# Antibody substitutions against a Photorhabdus heterorhabditis adhesin

Target adhesin sequence: MQQQGKDTLSLTTRRLDNQRGTLAGNGNLNLKATTVDNRHGHIVAADKGSLTLAAKDTLDNQSGRLEAGNALQLRASQLNNSQGSIVAAGDSATLTVGKAIQNAHGHLEAKTRGIK

Starting antibody Fv, numbered sequentially along each chain: VH: DVQLQESGPSLVKPSQTLSLTCSVTGDSSSRFGRSWIRKFPGNRLEYMGYVYYSGSTNYNPSLKSRISITRDTSKNQYYLDLNSVTTEDTATYYCANALLNYWGQGTLVTVSA VL: DIVLTQSPATLSVTPGNSVSLSCRASQSVFISLHWYQQKSHESPRLLIKFAKFPRSGIPSRFSGSGSGTDFTLSINSVETEDFGMYFCQQDTRFPFTFGGGTKLEIK

Co-folded model of the target and the binder:
Amino acid sequence: MQQQGKDTLSLTTRRLDNQRGTLAGNGNLNLKATTVDNRHGHIVAADKGSLTLAAKDTLDNQSGRLEAGNALQLRASQLNNSQGSIVAAGDSATLTVGKAIQNAHGHLEAKTRGIK
Amino acid sequence: DVQLQESGPSLVKPSQTLSLTCSVTGDSSSRFGRSWIRKFPGNRLEYMGYVYYSGSTNYNPSLKSRISITRDTSKNQYYLDLNSVTTEDTATYYCANALLNYWGQGTLVTVSA
Amino acid sequence: DIVLTQSPATLSVTPGNSVSLSCRASQSVFISLHWYQQKSHESPRLLIKFAKFPRSGIPSRFSGSGSGTDFTLSINSVETEDFGMYFCQQDTRFPFTFGGGTKLEIK
């Protein structure tokens, strides 16, 4: 799934399966699901876009890449970022995780970081 | 606005260690890693490696044990060391951000006896 | 390593004409293929990210297409400031690699 232009792309689904896939756009991405599987996948709000990604239950970013040219907001009950990469190139990265985070060899880079 | 500037010697003798500094200036308080890339005569580009803000590294296997990328976050400086250089290491060396959308101006290093 | 093969090595064009530059990957890079321009005495400049998403401020005459192994950078109505080197780059698999470049020059 790809977006062009500066508009916000919003997607709401039960399962977002982006394993080994690429979901990219130049504008803001607002993605909501019950479960997100981004293992070996790449989700990018390119250029000056911001990424908002909310999983009601699990967000699996093992060996995955979540990138925003501006800001990045992640919400989940469980987050696995082991060997994964989360980058907000222009602003903050805020992670709100209700139950558990796994982050073995994971990376988080931003101007400011917040983990709640 | 963030600026990247490479510095170091322009001439290094064979078998020595090539050492370069990437200085980051501007309004940045961010926790970012940096990449090193080089461009050989003849316009071939090579991605050399990356140092994460945490200090962890990821090196091009072609450079194996010859390369070391380090950083000093208090000085906002990032360092490239390349051991045992030969004339084949003559290149323009660049530092860049992780997304490769901001590059320094580059510095030419010649390896010659 | 993923090899990126750019063709042609040199492309001579009269300003006002349109051109296409090719980048072929030795294995799939999905859409994680990026295009850079480098003019004499300058650092590389990102033009197109992820095959087809132009960076802010890049003229609309530049466009990209492709996925998998075959990618194209198109320049519609080449202008004199467009002459220089063009490189493709992949970041699907480490080490990240660049193509050998295409020199765009005045005919």

All structures and outcomes here are computed predictions, not experimental measurements.

## Round 1

Do VH arginine 31 to phenylalanine and tyrosine 52 to serine help binding, hinder it, or neither?

Result: A predicted hindrance, so the starting design remains the incumbent. Removing VH Arg31 should ease repulsion from target Arg113, but serine lacks the ring that rests against target His107. The variant has no reliable pose, leaving its contacts unknown.

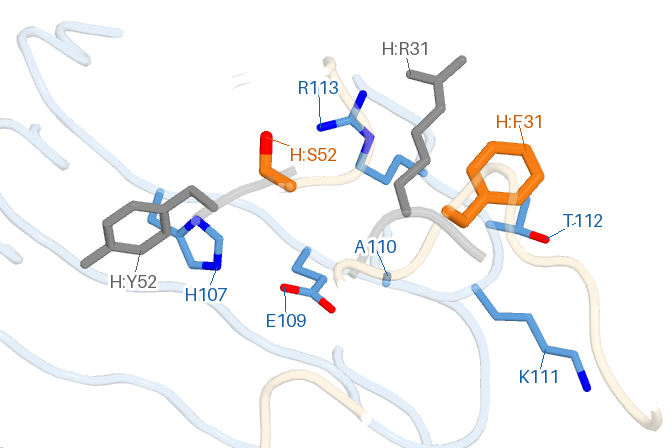
VH Arg31 to phenylalanine and Tyr52 to serine near target His107 and Arg113, with old side chains gray, new ones orange and target residues blue. Here and below, any dashes link polar atoms that lie close in one sampled model; the discussion ignores those that don't recur across predictions.

## Round 2

What are VH glycine 33 to alanine and tyrosine 50 to tryptophan likely to do to binding?

Result: Likely diminish it. VH Gly33 grazes target Glu109, to which VH Tyr50 hydrogen-bonds. Crowding or loss of the hydroxyl could be responsible, though the new pose is uncertain.

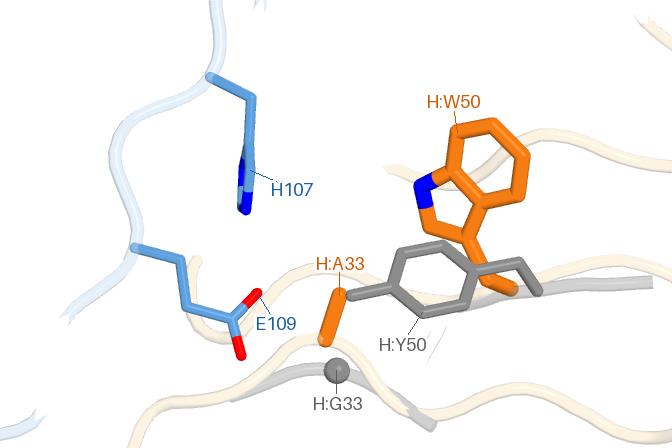
VH Gly33 to alanine and Tyr50 to tryptophan beside target His107 and Glu109.

## Round 3

True or false: VH phenylalanine 32 to tyrosine, VH tyrosine 50 to valine and VL arginine 55 to histidine strengthen binding?

Result: False; predicted binding weakens. VH Phe32 lies against target Ala88, Ala89 and Glu109 through Lys111, while VL Arg55 only brushes target Asp47. Valine cannot supply VH Tyr50's hydrogen bond, but without a dependable pose the cause stays open.

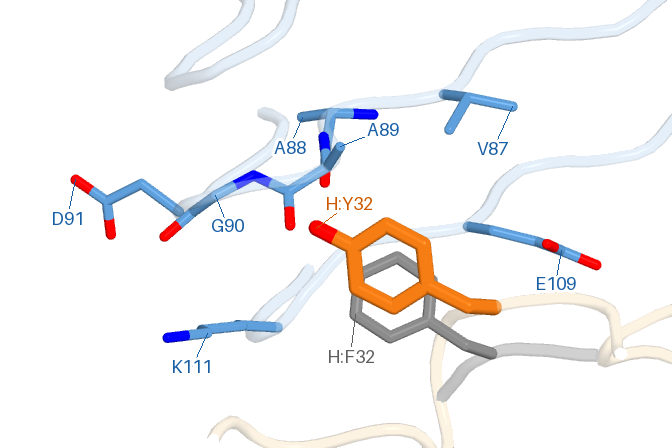
VH Phe32 to tyrosine, overlaid on the earlier pose, near target Ala88, Ala89, Glu109 and Lys111.

## Round 4

What happens to binding with VH serine 56 to tyrosine and VL phenylalanine 53 to valine?

Result: It probably deteriorates. VH Ser56 hardly reaches target His107, whereas VL Phe53 covers target Gln2, Gln4 and Ala24 through Asn26. Valine may be too small for that patch, although its placement is unresolved.

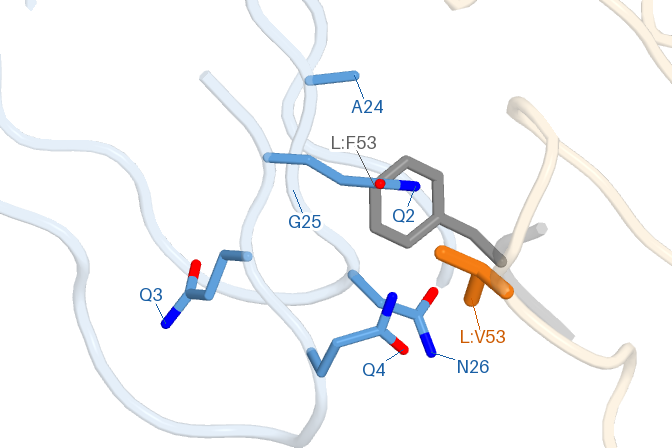
VL Phe53 to valine beside target Gln2, Gln4, Ala24, Gly25 and Asn26.

## Round 5

How would you summarise the effect of VH glycine 33 to proline, VL phenylalanine 30 to tyrosine and VL phenylalanine 53 to asparagine?

Result: Reduced predicted binding, with no settled pose. VL Phe30 only skims target Arg20 and Thr22. Likelier costs are losing VL Phe53's broad ring and stiffening the VH backbone beside target Glu109.

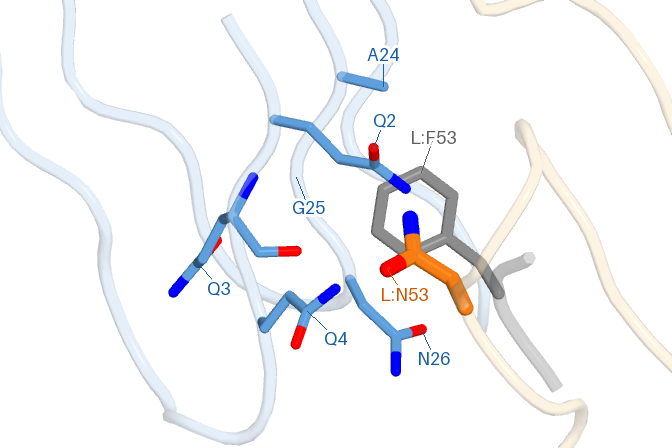
VL Phe53 to asparagine near target Gln2, Gln4, Ala24, Gly25 and Asn26.

## Round 6

Will the target be bound less tightly after VH leucine 99 to lysine and VL isoleucine 31 to valine?

Result: Yes, the model predicts so. VH Leu99 grazes target Glu67 and Ala89, and VL Ile31 rests on target Thr22. Valine might loosen that contact, but the uncertain pose cannot show this.

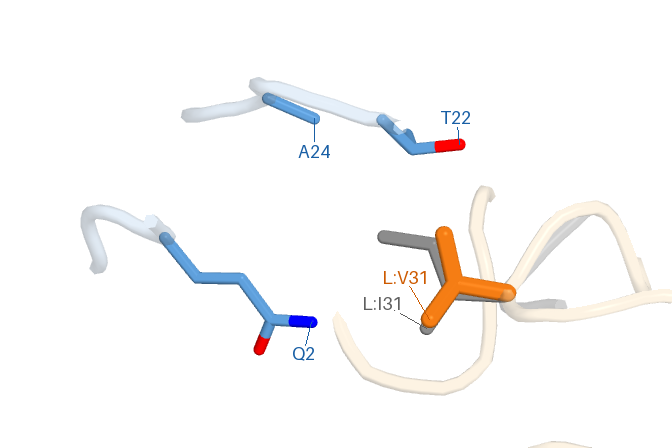
VL Ile31 to valine, overlaid on the earlier pose, near target Thr22 and Ala24.

## Round 7

What is your verdict on VH phenylalanine 32 to leucine, VH leucine 99 to arginine and VL phenylalanine 30 to leucine?

Result: A predicted help, and the variant becomes the incumbent. VH Leu32 keeps the contact with target Glu109 through Lys111. VH Arg99 reaches target Val87, despite nearing the like-charged Arg65, and VL Leu30 settles against target Arg20 and His42.

Elsewhere, VL Ile31 meets target His42, VL Phe50 meets target Arg65, and VL Ser32 hydrogen-bonds to that arginine. Together these gains seem to outweigh the loss of VH Tyr50's bond to target Glu109.

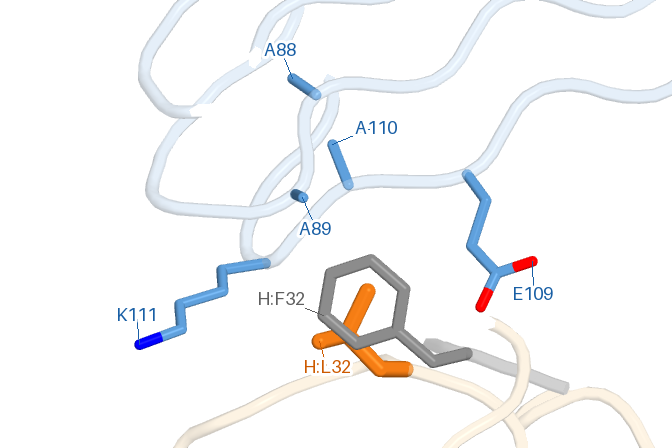
VH Phe32 to leucine beside target Glu109, Ala110 and Lys111.

## Round 8

What are VL isoleucine 31 to asparagine, serine 32 to tryptophan and aspartate 91 to leucine likely to do?

Result: Likely diminish binding greatly. In the incumbent, VL Ser32 hydrogen-bonds to target His42 and Arg65, VL Asp91 forms a salt bridge with Arg65, and VL Ile31 lies on Thr22 and His42. No trustworthy pose emerges, but bulky hydrophobic groups plausibly disrupt this polar network.

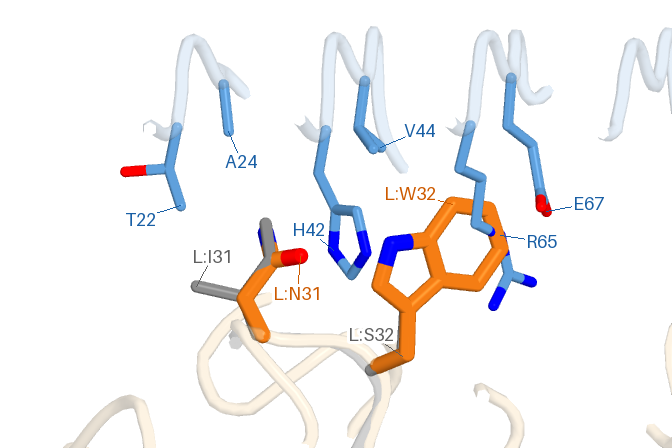
VL Ser32 to tryptophan and Ile31 to asparagine, overlaid on the earlier pose, near target Thr22, His42 and Arg65.

## Round 9

True or false: VH leucine 32 to glycine and tyrosine 50 to leucine strengthen binding?

Result: False; predicted binding is essentially unchanged, and the incumbent stays. VH Gly32 only brushes target Glu109 and Ala110, and VH position 50 loses its faint touch on target His107. Packing on target Val87 by VH Arg99 and on His42 by VL Ile31 also lapses, suggesting these contacts are dispensable here.

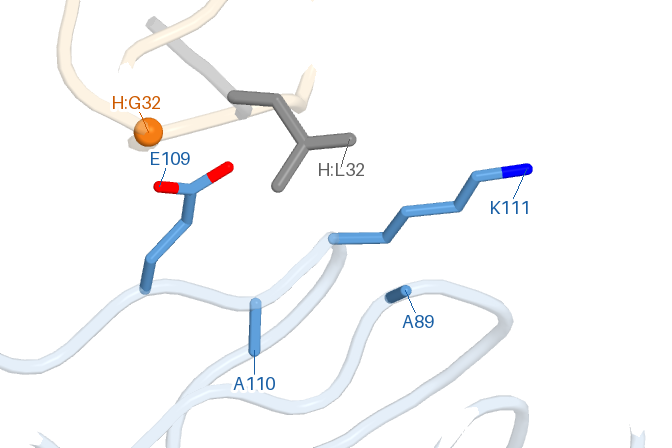
VH Leu32 to glycine near target Glu109, Ala110 and Lys111.

## Round 10

What happens to binding with VL isoleucine 31 to leucine and phenylalanine 53 to tyrosine?

Result: It probably deteriorates, and the pose becomes uncertain. VL Ile31 sits on target Thr22 and His42, and VL Phe53 now covers target Ala24 through Asn26 and Ala46. Altered branching or an awkwardly buried hydroxyl could spoil the fit.

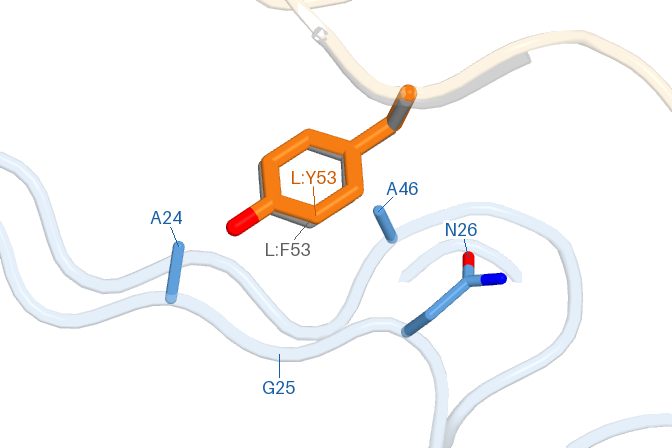
VL Phe53 to tyrosine beside target Ala24, Gly25, Asn26 and Ala46.

## Round 11

How would you summarise the effect of VL isoleucine 31 to valine and serine 32 to tyrosine?

Result: Greatly reduced predicted binding, without a reliable pose. Tyrosine retains a hydroxyl but holds it much farther out, probably crowding target His42 and Arg65, which VL Ser32 bonds to. The shorter valine may contribute.

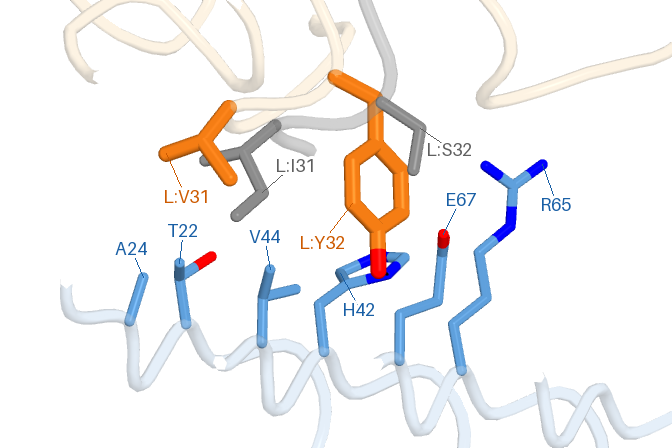
VL Ser32 to tyrosine and Ile31 to valine near target Thr22, His42 and Arg65.

## Round 12

Will the target be bound less tightly after VL isoleucine 31 to glutamine, proline 54 to asparagine and threonine 92 to glycine?

Result: No, about equally tightly in the model, and the incumbent stays. VL Gln31 keeps the contact with target Thr22 and hydrogen-bonds to Gln2, while VL Asn54's backbone bonds to target Asn26. These gains may offset losses: VL positions 31 and 92 leave target His42, VL Ser32 releases Arg65, and VL Phe53 leaves Ala46.

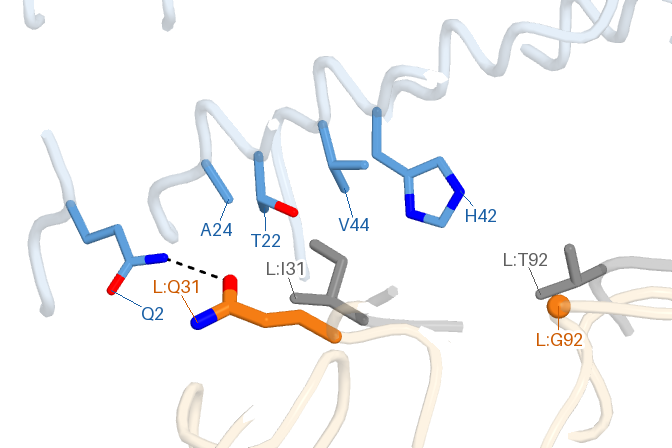
VL Ile31 to glutamine and Thr92 to glycine near target Gln2, Thr22 and His42.

## Round 13

Do VH glycine 33 to histidine and VL serine 32 to tryptophan help, hinder, or neither?

Result: A predicted hindrance. VH Gly33's backbone now hydrogen-bonds to target Glu109, and VL Ser32 bonds to target His42 and Arg65. Both sites may lack room for a ring, though the variant's contacts cannot be established.

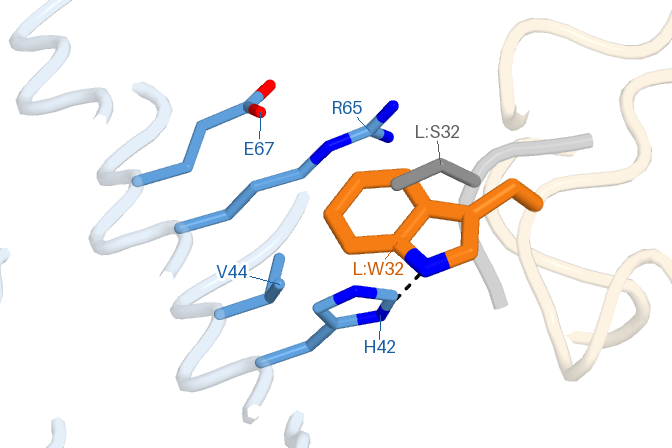
VL Ser32 to tryptophan beside target His42, Val44, Arg65 and Glu67.

## Round 14

What are VH leucine 32 to phenylalanine and VL serine 56 to tyrosine likely to do to binding?

Result: Likely very little, so the incumbent stays. VH Phe32 covers target Glu109 through Lys111 just as leucine does. VL Tyr56 keeps the backbone bond to target Asp47 and trades the side-chain bond for contact with Lys48, apparently an even exchange.

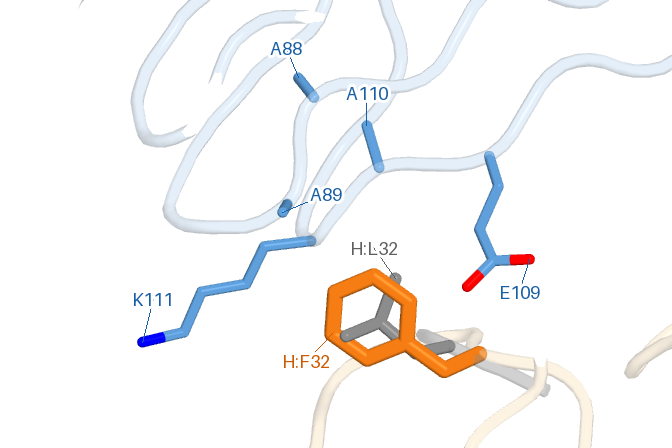
VH Leu32 to phenylalanine beside target Glu109, Ala110 and Lys111.

## Round 15

True or false: VL valine 29 to leucine and proline 54 to leucine strengthen binding?

Result: True; predicted binding improves greatly, making this the incumbent. Before and after, VL position 29 only grazes target His42, and VL position 54 only grazes target Asn26 and Asp47. The contacts do not explain the gain.

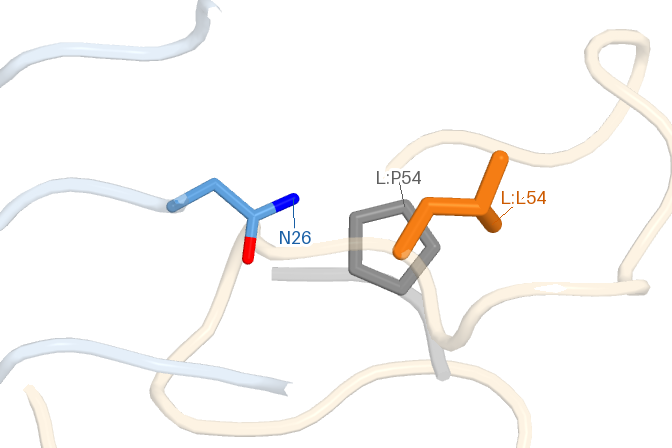
VL Pro54 to leucine beside target Asn26.

## Round 16

What happens to binding with VL lysine 52 to alanine and threonine 92 to glutamine?

Result: It probably improves, and both substitutions are kept. Neither old residue holds a steady contact in the incumbent. The longer VL Gln92 hydrogen-bonds to target His42, while VL Ala52 brushes target Gln2 and Gln4. VL Phe53 also regains target Gln2, and VL Leu54's backbone bonds to target Asn26. Either substitution could contribute.

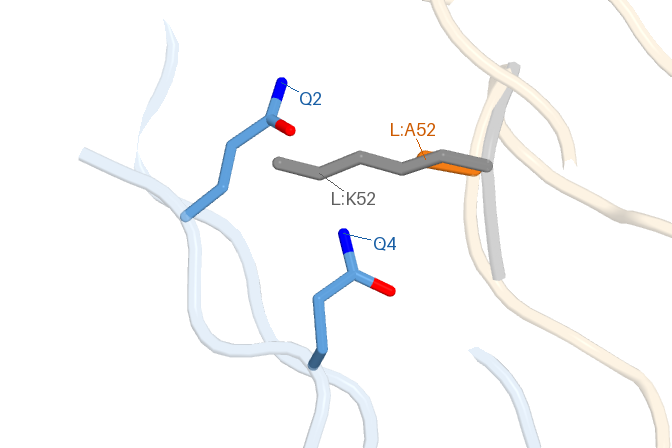
VL Lys52 to alanine near target Gln2 and Gln4.

## What the predictions favor

The best design combines the substitutions of rounds 7, 15 and 16. It has a confidently modelled interface and far better predicted binding than the start.

Final sequence: VH: DVQLQESGPSLVKPSQTLSLTCSVTGDSSSRLGRSWIRKFPGNRLEYMGYVYYSGSTNYNPSLKSRISITRDTSKNQYYLDLNSVTTEDTATYYCANARLNYWGQGTLVTVSA VL: DIVLTQSPATLSVTPGNSVSLSCRASQSLLISLHWYQQKSHESPRLLIKFAAFLRSGIPSRFSGSGSGTDFTLSINSVETEDFGMYFCQQDQRFPFTFGGGTKLEIK

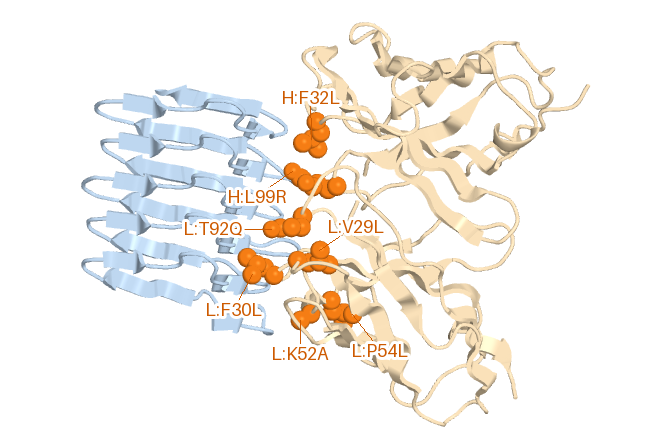
The final complex, with the target pale blue, the binder pale orange and side chains that differ from the start as orange spheres.

Around target His42 and Arg65, the predictions favor a small hydrogen-bonding serine at VL 32, an acid at VL 91 and a longer amide at VL 92, with VL Leu30, Ile31 and Phe50 packing alongside. VL Phe53 covers the patch around target Gly25, flanked by a small Ala52 and by Leu54 and Ser56, which bond to target Asn26 and Asp47. VL Leu29 is favored together with Leu54, for unclear reasons.

In the final model, VH Arg99 forms a salt bridge with target Glu67, and VH Asp27 with target Lys111. VH Gly33 bonds to target Glu109, and VH Tyr52 both bonds to and rests against target His107. VH 32 tolerates leucine, phenylalanine or glycine.

The predictions argue against aromatic bulk at VL 32, any side chain at VH 33, replacing VL Phe53, and valine at VL 31. Because every round combines substitutions, these preferences remain inferences.